The target is the CRISPR type III-B/RAMP module-associated protein Cmr5.

Target sequence: MSKLAELFENEAIKDFGKALRRALRIGEDYSSLVELEYVESKEQFVEAIKRFLRRYETLAKKGYKGKPLTRPKETSLVELMRLVDEYGVKLVRSALISYTLVKGGEENE

Starting nanobody (VHH) binder, numbered sequentially along the chain: QVQLVESGGGVVQTGDSLMLSCTVSGHPVEYLAIGWFRQTPRKQREFVAAISAFGIRTIYGNSVKGRFTVSRDNAKNMVYLRMNSLKPEDTAVYFCAVLLLINDGGVSPDDVAYWGQGTQVTVSS

Predicted structure:
């Protein structure tokens, strides 16, 4: 099993990937994916995630079809930082971007 | 390993203010969701307040809303609970905690990953 395949099965990658996809499709948040693509350090990754979560909070409160959007779990953020420490920032960002753009369907809205 | 140590508890009078501190070691507090809970004898721990990672969300229990404020200082790796307009019913042991998740209505004790040791707050008449 490759390291990327391990990451695609990780619940934190899925949780953030689904949130990024909701932000992209519902909120047209292209900026979060562009920012992630350019991160090269853990510090840059943290700042990109922080900016994403700030944008996402506004979108989640506004909602979609009368309901607030589901937010990533707090435990998923902690796990994401652990994954960066274990796998490196470049592999984790690639997994997130790939999950957001490739993984998905009607159930991921 | 993450450890939490509360400080700032004590005996105060009704109407006073008090600030509790939660010192976090073993993990940057910036990425953590931190909550405050309180407990009196024979009762379950009651949710008081929470602050999400990066401080984007703050949530308060109904009994403290408008009187208590949660905040963080990432440089010192600390979270604070400022308690204003204290009442005798605020008397409790106060715990800080690392949270697994935050719901819109609060946080269940079952969704806590790590607990602090607690600090006593006593509000006299």
């Amino acid at each position: 099993m490759s390291k990327l395949a391990e990451l695609f099965e990780n619940e934190a990658i899925k949780d953030f990937g689904k949130a990024l996809r909701r932000a992209l499709r519902i909120g047209e948040d292209y900026s979060s994916l562009v920012e992630l693509e350019y991160v090269e350090s853990k510090e840059q990754f943290v700042e990109a995630i922080k900016r994403f979560l700030r944008r996402y909070e506004t979108l989640a409160k506004k909602g979609y079809k009368g309901k607030p959007l589901t937010r990533p779990k707090e435990t998923s953020l902690v796990e994401l930082m652990r994954l960066v420490d274990e796998y490196g920032v470049k592999l984790v960002r690639s997994a997130l971007i790939s999950y957001t753009l490739v993984k998905g369907g009607e159930e991921n809205e | 390993q993450v450890q939490l140590v509360e400080s700032g508890g004590g005996v105060v009078q009704t109407g006073d203010s008090l600030m509790l501190s939660c010192t976090v070691s073993g993990h940057p507090v910036e990425y953590l969701a931190i909550g405050w809970f309180r407990q009196t004898p024979r009762k379950q721990r009651e949710f008081v307040a929470a602050i999400s990672a990066f401080g984007i969300r703050t949530i308060y229990g109904n009994s403290v809303k408008g009187r208590f404020t949660v905040s963080r200082d990432n440089a010192k790796n600390m979270v604070y609970l400022r308690m204003n307009s204290l009442k005798p019913e605020d008397t409790a042991v106060y715990f800080c905690a690392v949270l697994l998740l935050i719901n819109d209505g609060g946080v269940s004790p079952d969704d806590v990953a790590y607990w602090g040791q607690g600090t006593q707050v006593t509000v006299s008449s």

All structures and binding effects described here are computed predictions, and none has been measured.

## Variant 1: F54L+I56F

With F54L+I56F, predicted affinity decreases sharply. In the starting binder, these two CDR2 residues lie against a helical surface of the target: Phe54 contacts Val46, Lys50, Leu53 and Leu77, and Ile56 contacts Leu53, Arg54 and Glu57. The variant cannot be placed reliably on the target, so its contacts are unknown. Shrinking one side chain while enlarging its neighbor may spoil a close hydrophobic fit, although the two effects cannot be separated. The starting design remains the parent sequence.

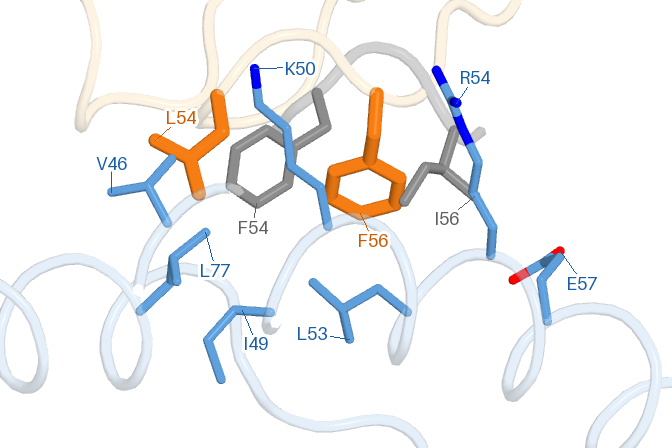
F54L+I56F near target Val46, Lys50, Leu53, Arg54, Glu57 and Leu77, with old side chains in gray, new ones in orange and target residues in blue. Throughout, dashed lines are the polar contacts of just the one model drawn; the text counts only contacts that most of the models share.

## Variant 2: S52R+R57K

The CDR2 pair S52R+R57K comes out far behind in the prediction. Binder Ser52 only grazes target Glu74, while binder Arg57 forms a salt bridge with target Glu57 and rests against the like-charged target Arg71. No dependable model of the new complex emerges. Lysine keeps the charge at position 57, whereas arginine adds both charge and considerable bulk at 52, but this variant alone cannot show which change matters. Neither is kept.

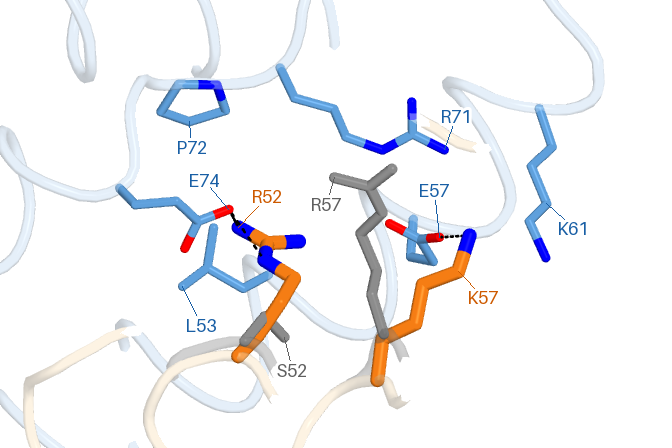
S52R+R57K with target Glu57, Arg71 and Glu74.

## Variant 3: L99R

L99R, in CDR3, is expected to hurt considerably. Binder Leu99 makes only marginal contact with target Glu74, and the arginine variant has no well-defined binding mode. So little direct contact does not explain so large a loss. The leucine may instead support the shape of the binder's own loop, and it stays in place.

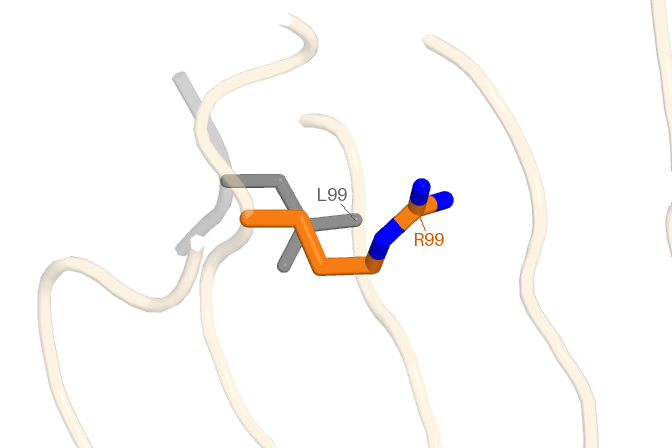
L99R, with no target residue close enough to be drawn.

## Variant 4: Y31K

Predicted affinity decreases with Y31K. The CDR1 residue Tyr31 sits against Val46 and Met81 of the target, and with lysine the position of the binder becomes uncertain. One possible reason is that a positive charge is poorly suited to this nonpolar patch, which has target Lys42 nearby. Tyr31 is retained.

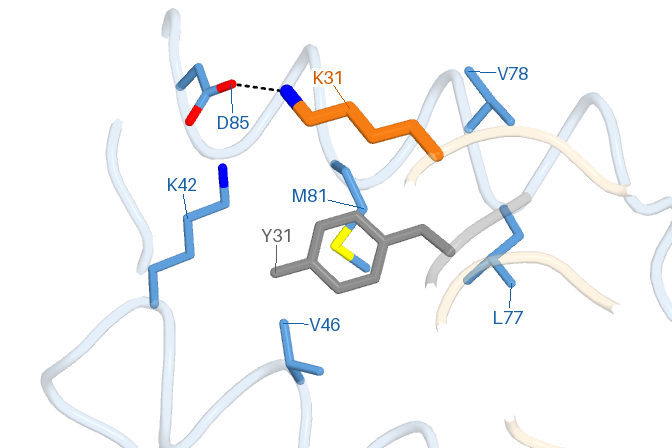
Y31K with target Lys42, Val46 and Met81.

## Variant 5: R57F

R57F comes out behind the parent sequence in the prediction. Phenylalanine at this CDR2 position still contacts target Glu57 and Arg71. The salt bridge to Glu57 disappears, as does the close approach of two positive charges at Arg71. The result suggests that a purely hydrophobic ring is a poor match for these two charged neighbors, even though it relieves some repulsion. The binder keeps Arg57.

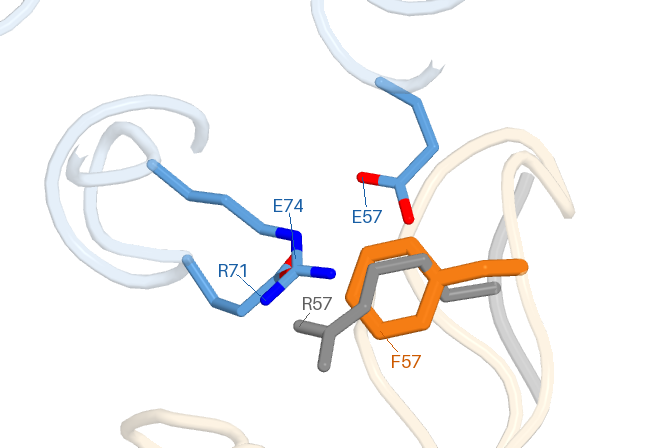
R57F with target Glu57, Arg71 and Glu74.

## Variant 6: L101D

L101D is expected to help greatly. In CDR3, Leu101 barely reaches target Glu74, whereas Asp101 settles against Lys73 in a target loop. A short acidic side chain is a reasonable neighbor for lysine, but the model shows packing rather than a salt bridge. The gain may therefore reflect better seating of CDR3 against the target more than charge pairing. This variant becomes the parent sequence.

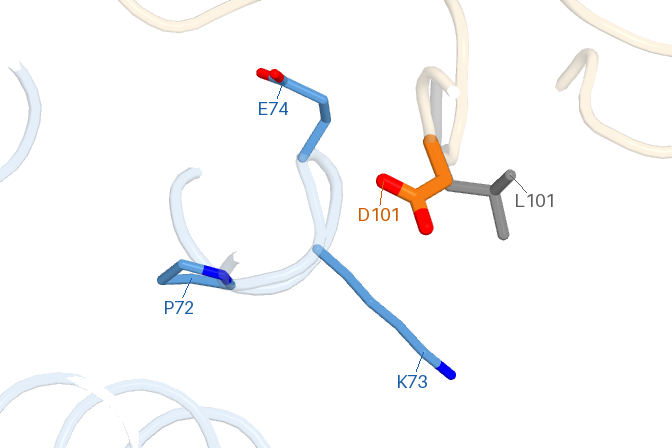
L101D with target Pro72, Lys73 and Glu74.

## Variant 7: D101H

With D101H, predicted affinity decreases. Histidine only brushes target Lys73 and Glu74, giving up the firmer contact that aspartate makes with Lys73. Two hydrogen bonds to target Glu74 are also lost, one from the backbone of binder Ala53 and one joining the backbones of binder Leu100 and Glu74. Position 101 thus appears to influence how both CDR2 and CDR3 meet the target. Asp101 is retained.

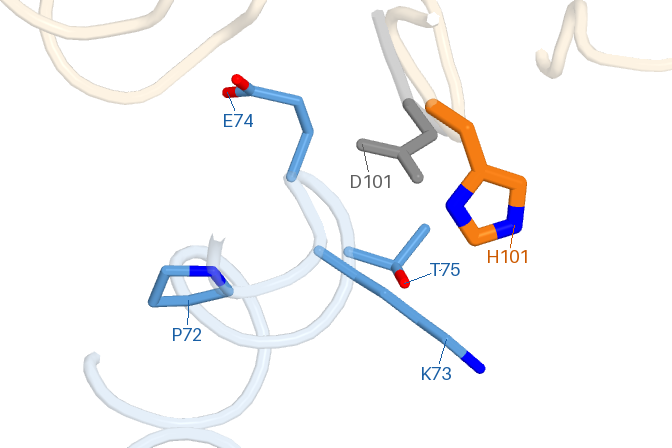
D101H with target Lys73, Glu74 and Thr75.

## Variant 8: H27I

The CDR1 change H27I is expected to hurt. Histidine and isoleucine both make only glancing contact with target Val78, so the more hydrophobic side chain gains no additional packing. The contacts do not account for the loss, and His27 stays.

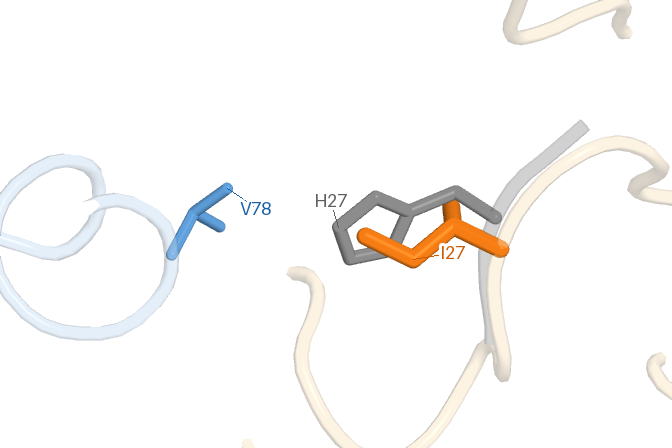
H27I with target Val78.

## Variant 9: S52R

S52R, now tested alone, comes out far behind in the prediction. The light touch of binder Ser52 on target Glu74 gives way to a complex that cannot be modelled with confidence. This change is sufficient for a large predicted loss and could account for variant 2, leaving the effect of R57K unknown. Although arginine could in principle pair with glutamate, there is probably too little room for it here. The change is discarded.

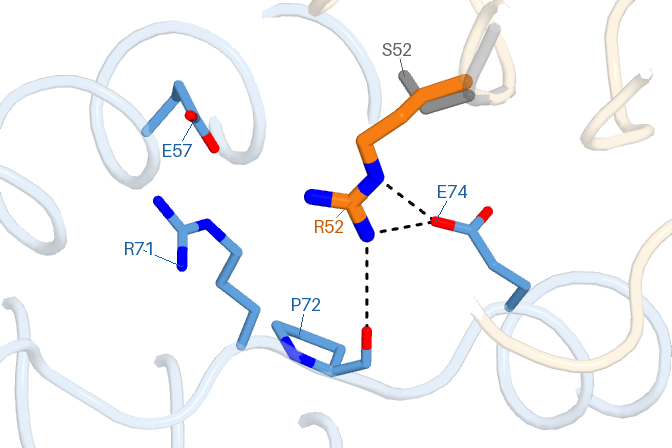
S52R with target Glu57, Arg71 and Glu74.

## Variant 10: A33K

Predicted affinity decreases steeply with A33K. The small CDR1 residue Ala33 lies directly against target Glu74, and the lysine variant finds no reliable placement. As at binder position 52, a long basic side chain beside this glutamate brings no predicted benefit, plausibly because crowding outweighs any attraction. The parent sequence is unchanged.

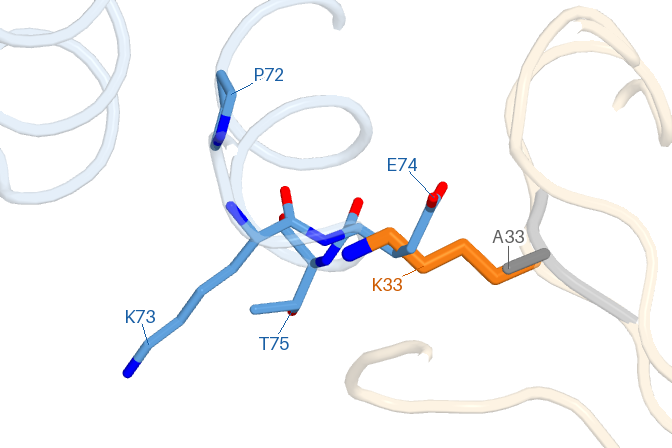
A33K laid onto the earlier design's pose, with target Lys73, Glu74 and Thr75.

## Variant 11: A33G

A33G comes out ahead in the prediction. Where binder Ala33 packs against target Glu74, Gly33 makes a hydrogen bond to it through the backbone. Removing the methyl group probably lets the glutamate approach the binder's main chain. Together with the lysine result, this suggests that space matters more than complementary charge at position 33. A33G joins L101D in the parent sequence.

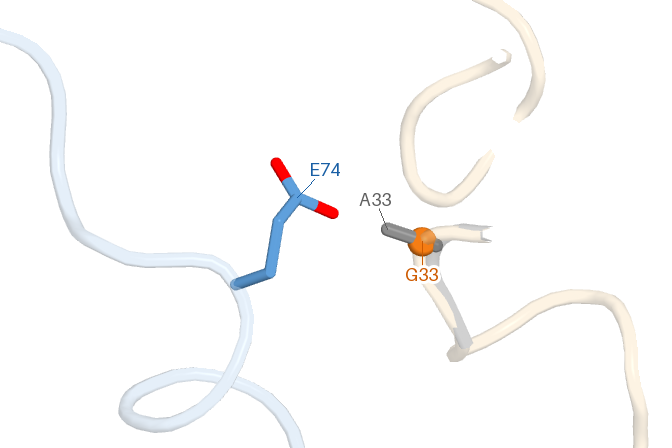
A33G with target Glu74.

## Variant 12: R57Q+L100Y

R57Q+L100Y leaves predicted affinity essentially unchanged. In CDR2, Gln57 keeps only slight contact with target Glu57 and Arg71, losing both the salt bridge and the like-charge encounter. In CDR3, Tyr100 behaves like leucine, forming main-chain hydrogen bonds with target Glu74 and Thr75 and resting against Thr75.

The salt bridge may be dispensable when a polar residue takes the place of arginine and the repulsion is also removed. Alternatively, tyrosine may offset a loss at position 57, since neither change is tested alone. Neither is carried forward.

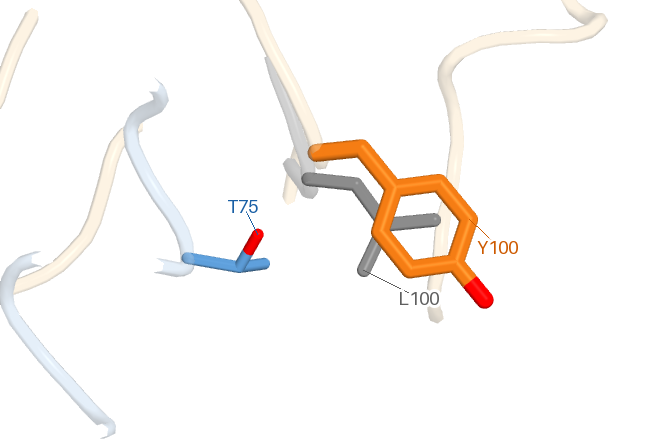
L100Y, one of the two changes, with target Thr75.

## Variant 13: Y31F

Y31F comes out level with the parent sequence in the prediction. Without the hydroxyl group, the binder's ring still lies against target Val46 but no longer packs against Met81. Neither the hydroxyl nor that second contact appears to contribute much, and the parent sequence keeps Tyr31.

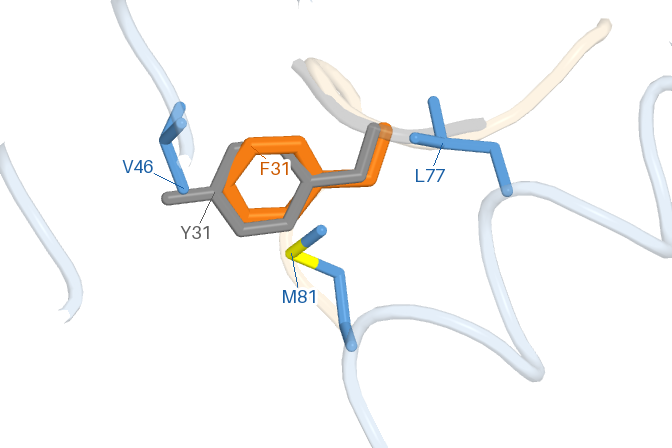
Y31F with target Val46, Leu77 and Met81.

## Variant 14: E30R+L100K

Predicted affinity increases with E30R+L100K. In CDR1, Glu30 forms a salt bridge with target Lys50, while Arg30 instead forms salt bridges with target Glu43 and Glu47. The charge reversal thus makes a partner of Glu47, which lies unfavorably close to binder Glu30 in the starting design.

In CDR3, Lys100 preserves the main-chain hydrogen bonds with target Glu74 and Thr75 and the packing against Thr75, and it gains a further backbone hydrogen bond to Thr75. Either change could be responsible for the improvement, or both may contribute. Both enter the parent sequence.

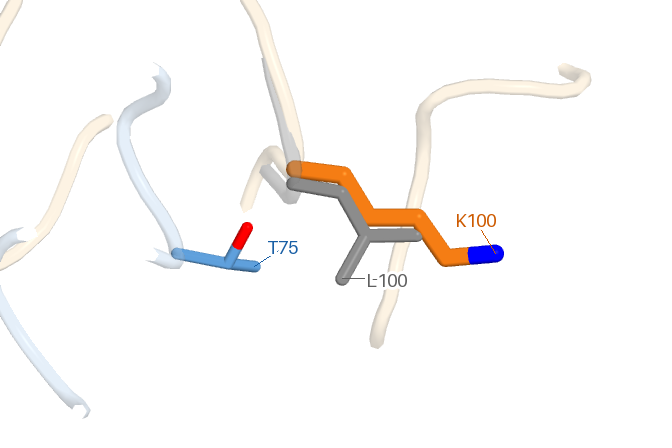
L100K, one of the two changes, with target Thr75.

## Variant 15: L32Y+A53K

L32Y+A53K is expected to hurt substantially. Leu32 in CDR1 lightly touches target Glu74 and Val78, and Ala53 in CDR2 hydrogen-bonds to Glu74 through its backbone. The variant yields no trustworthy arrangement of the two proteins. Both changes add bulk around Glu74, so crowding is a plausible cause, but the loss cannot be assigned to either one. Both are dropped.

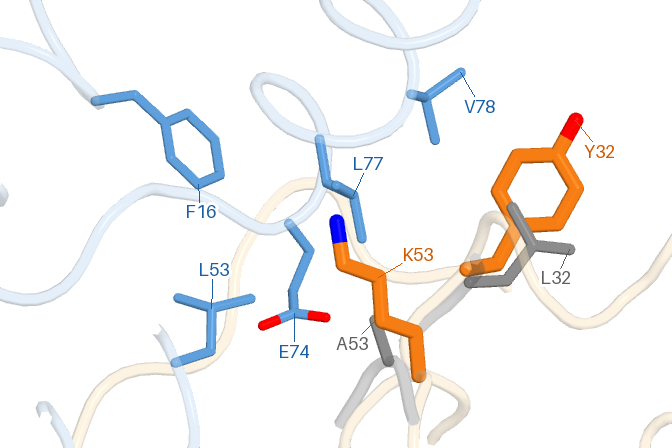
L32Y+A53K laid onto the earlier design's pose, with target Leu53, Glu74, Leu77 and Val78.

## Variant 16: D101Y

D101Y is expected to make little difference. Tyrosine packs against target Lys73, as aspartate does. Elsewhere in CDR3, Asp104 gains contact with target Pro68, while Lys100 loses its additional hydrogen bond to target Thr75, and these shifts may balance.

A negative charge is therefore apparently not required at binder position 101. Aspartate and tyrosine both sit firmly against Lys73, whereas leucine and histidine do not, which makes that contact the more consistent explanation across the four residues. Asp101 remains in the parent sequence.

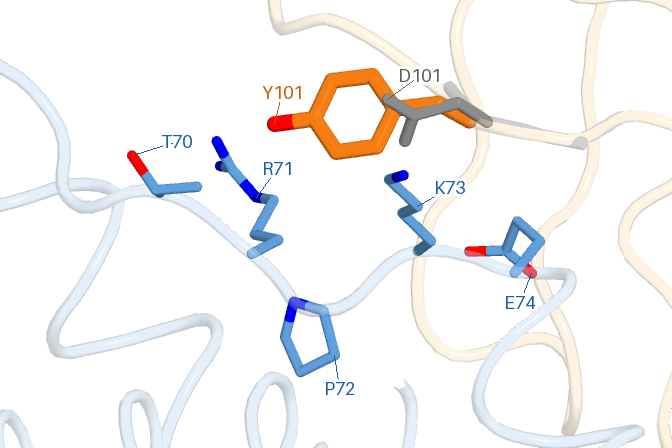
D101Y with target Arg71, Pro72, Lys73 and Glu74.

## Variant 17: Y31E

With Y31E, predicted affinity stays about the same. Glutamate only skims target Val46, Leu77, Val78 and Met81, in place of the tyrosine's packing against Val46 and Met81. Binder His27 also loses the packing against target Val78 that it has in the parent sequence.

Aromatic packing at position 31 thus seems dispensable. Since phenylalanine and glutamate are tolerated while lysine, tested in an earlier parent sequence, is not, positive charge is a likelier problem than loss of the ring. The change is not adopted.

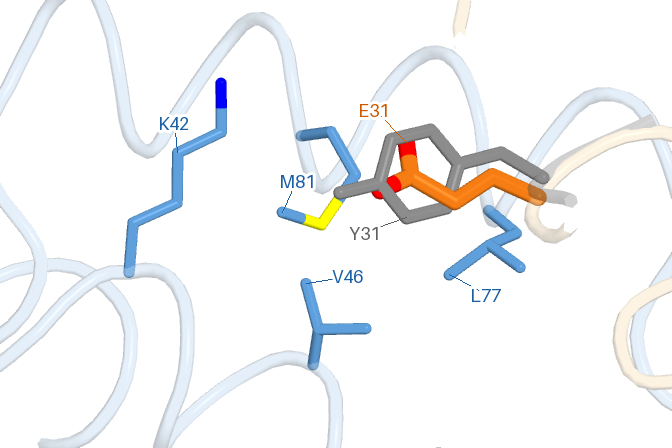
Y31E with target Lys42, Val46, Leu77 and Met81.

## Final design and target preferences

The best design overall is variant 14, which carries E30R+A33G+L100K+L101D. It comes out far ahead of the starting binder in the prediction, and its interface is modelled with confidence.

Final binder sequence: QVQLVESGGGVVQTGDSLMLSCTVSGHPVRYLGIGWFRQTPRKQREFVAAISAFGIRTIYGNSVKGRFTVSRDNAKNMVYLRMNSLKPEDTAVYFCAVLKDINDGGVSPDDVAYWGQGTQVTVSS

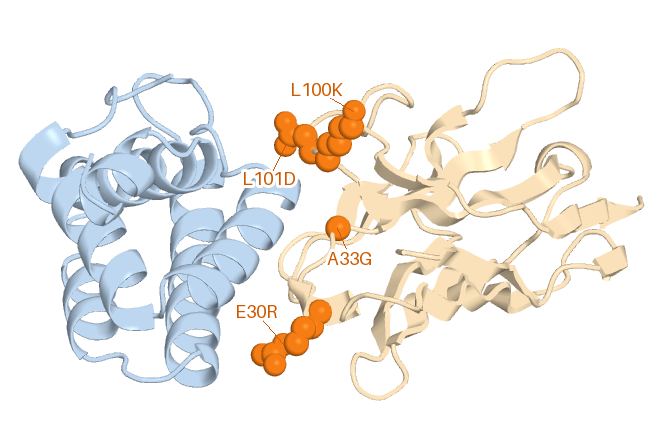
The whole final complex, with the target in pale blue, the binder in pale orange and the side chains that differ from the start as orange spheres.

The predictions favor a binder that meets target Glu74 and Thr75 closely with its main chain. Binder Gly33 and Ala53 hydrogen-bond to Glu74 through their backbones, position 100 pairs with the backbone of both target residues, and Ile102 packs against Glu74. Small residues suit the surrounding binder positions, with glycine preferred at 33 and serine and alanine retained at 52 and 53. Leucine, tyrosine and lysine all preserve the backbone pairing at 100. Position 101, the site of the largest predicted gain, needs a side chain that sits against target Lys73, such as aspartate or tyrosine.

On the helical surface, the favored design keeps binder Phe54 and Ile56 over the patch around target Leu53, along with His27 beside target Val78. Binder position 31 accepts tyrosine, phenylalanine or glutamate. Salt bridges complete the modelled interface: binder Arg30 with target Glu43 and Glu47, binder Arg57 with target Glu57, and binder Asp104 with target Arg71. The support for Arg30 comes only in combination with Lys100, and Asp104 is never varied.

The predictions disfavor long basic side chains at binder positions 33, 52 and 99, despite the nearby target Glu74. They also disfavor lysine at 31, isoleucine at 27, phenylalanine at 57, leucine or histidine at 101, and the pairs F54L+I56F and L32Y+A53K. Above all, they favor leaving room for target Glu74 to reach the binder's backbone while CDR3 rests against target Lys73.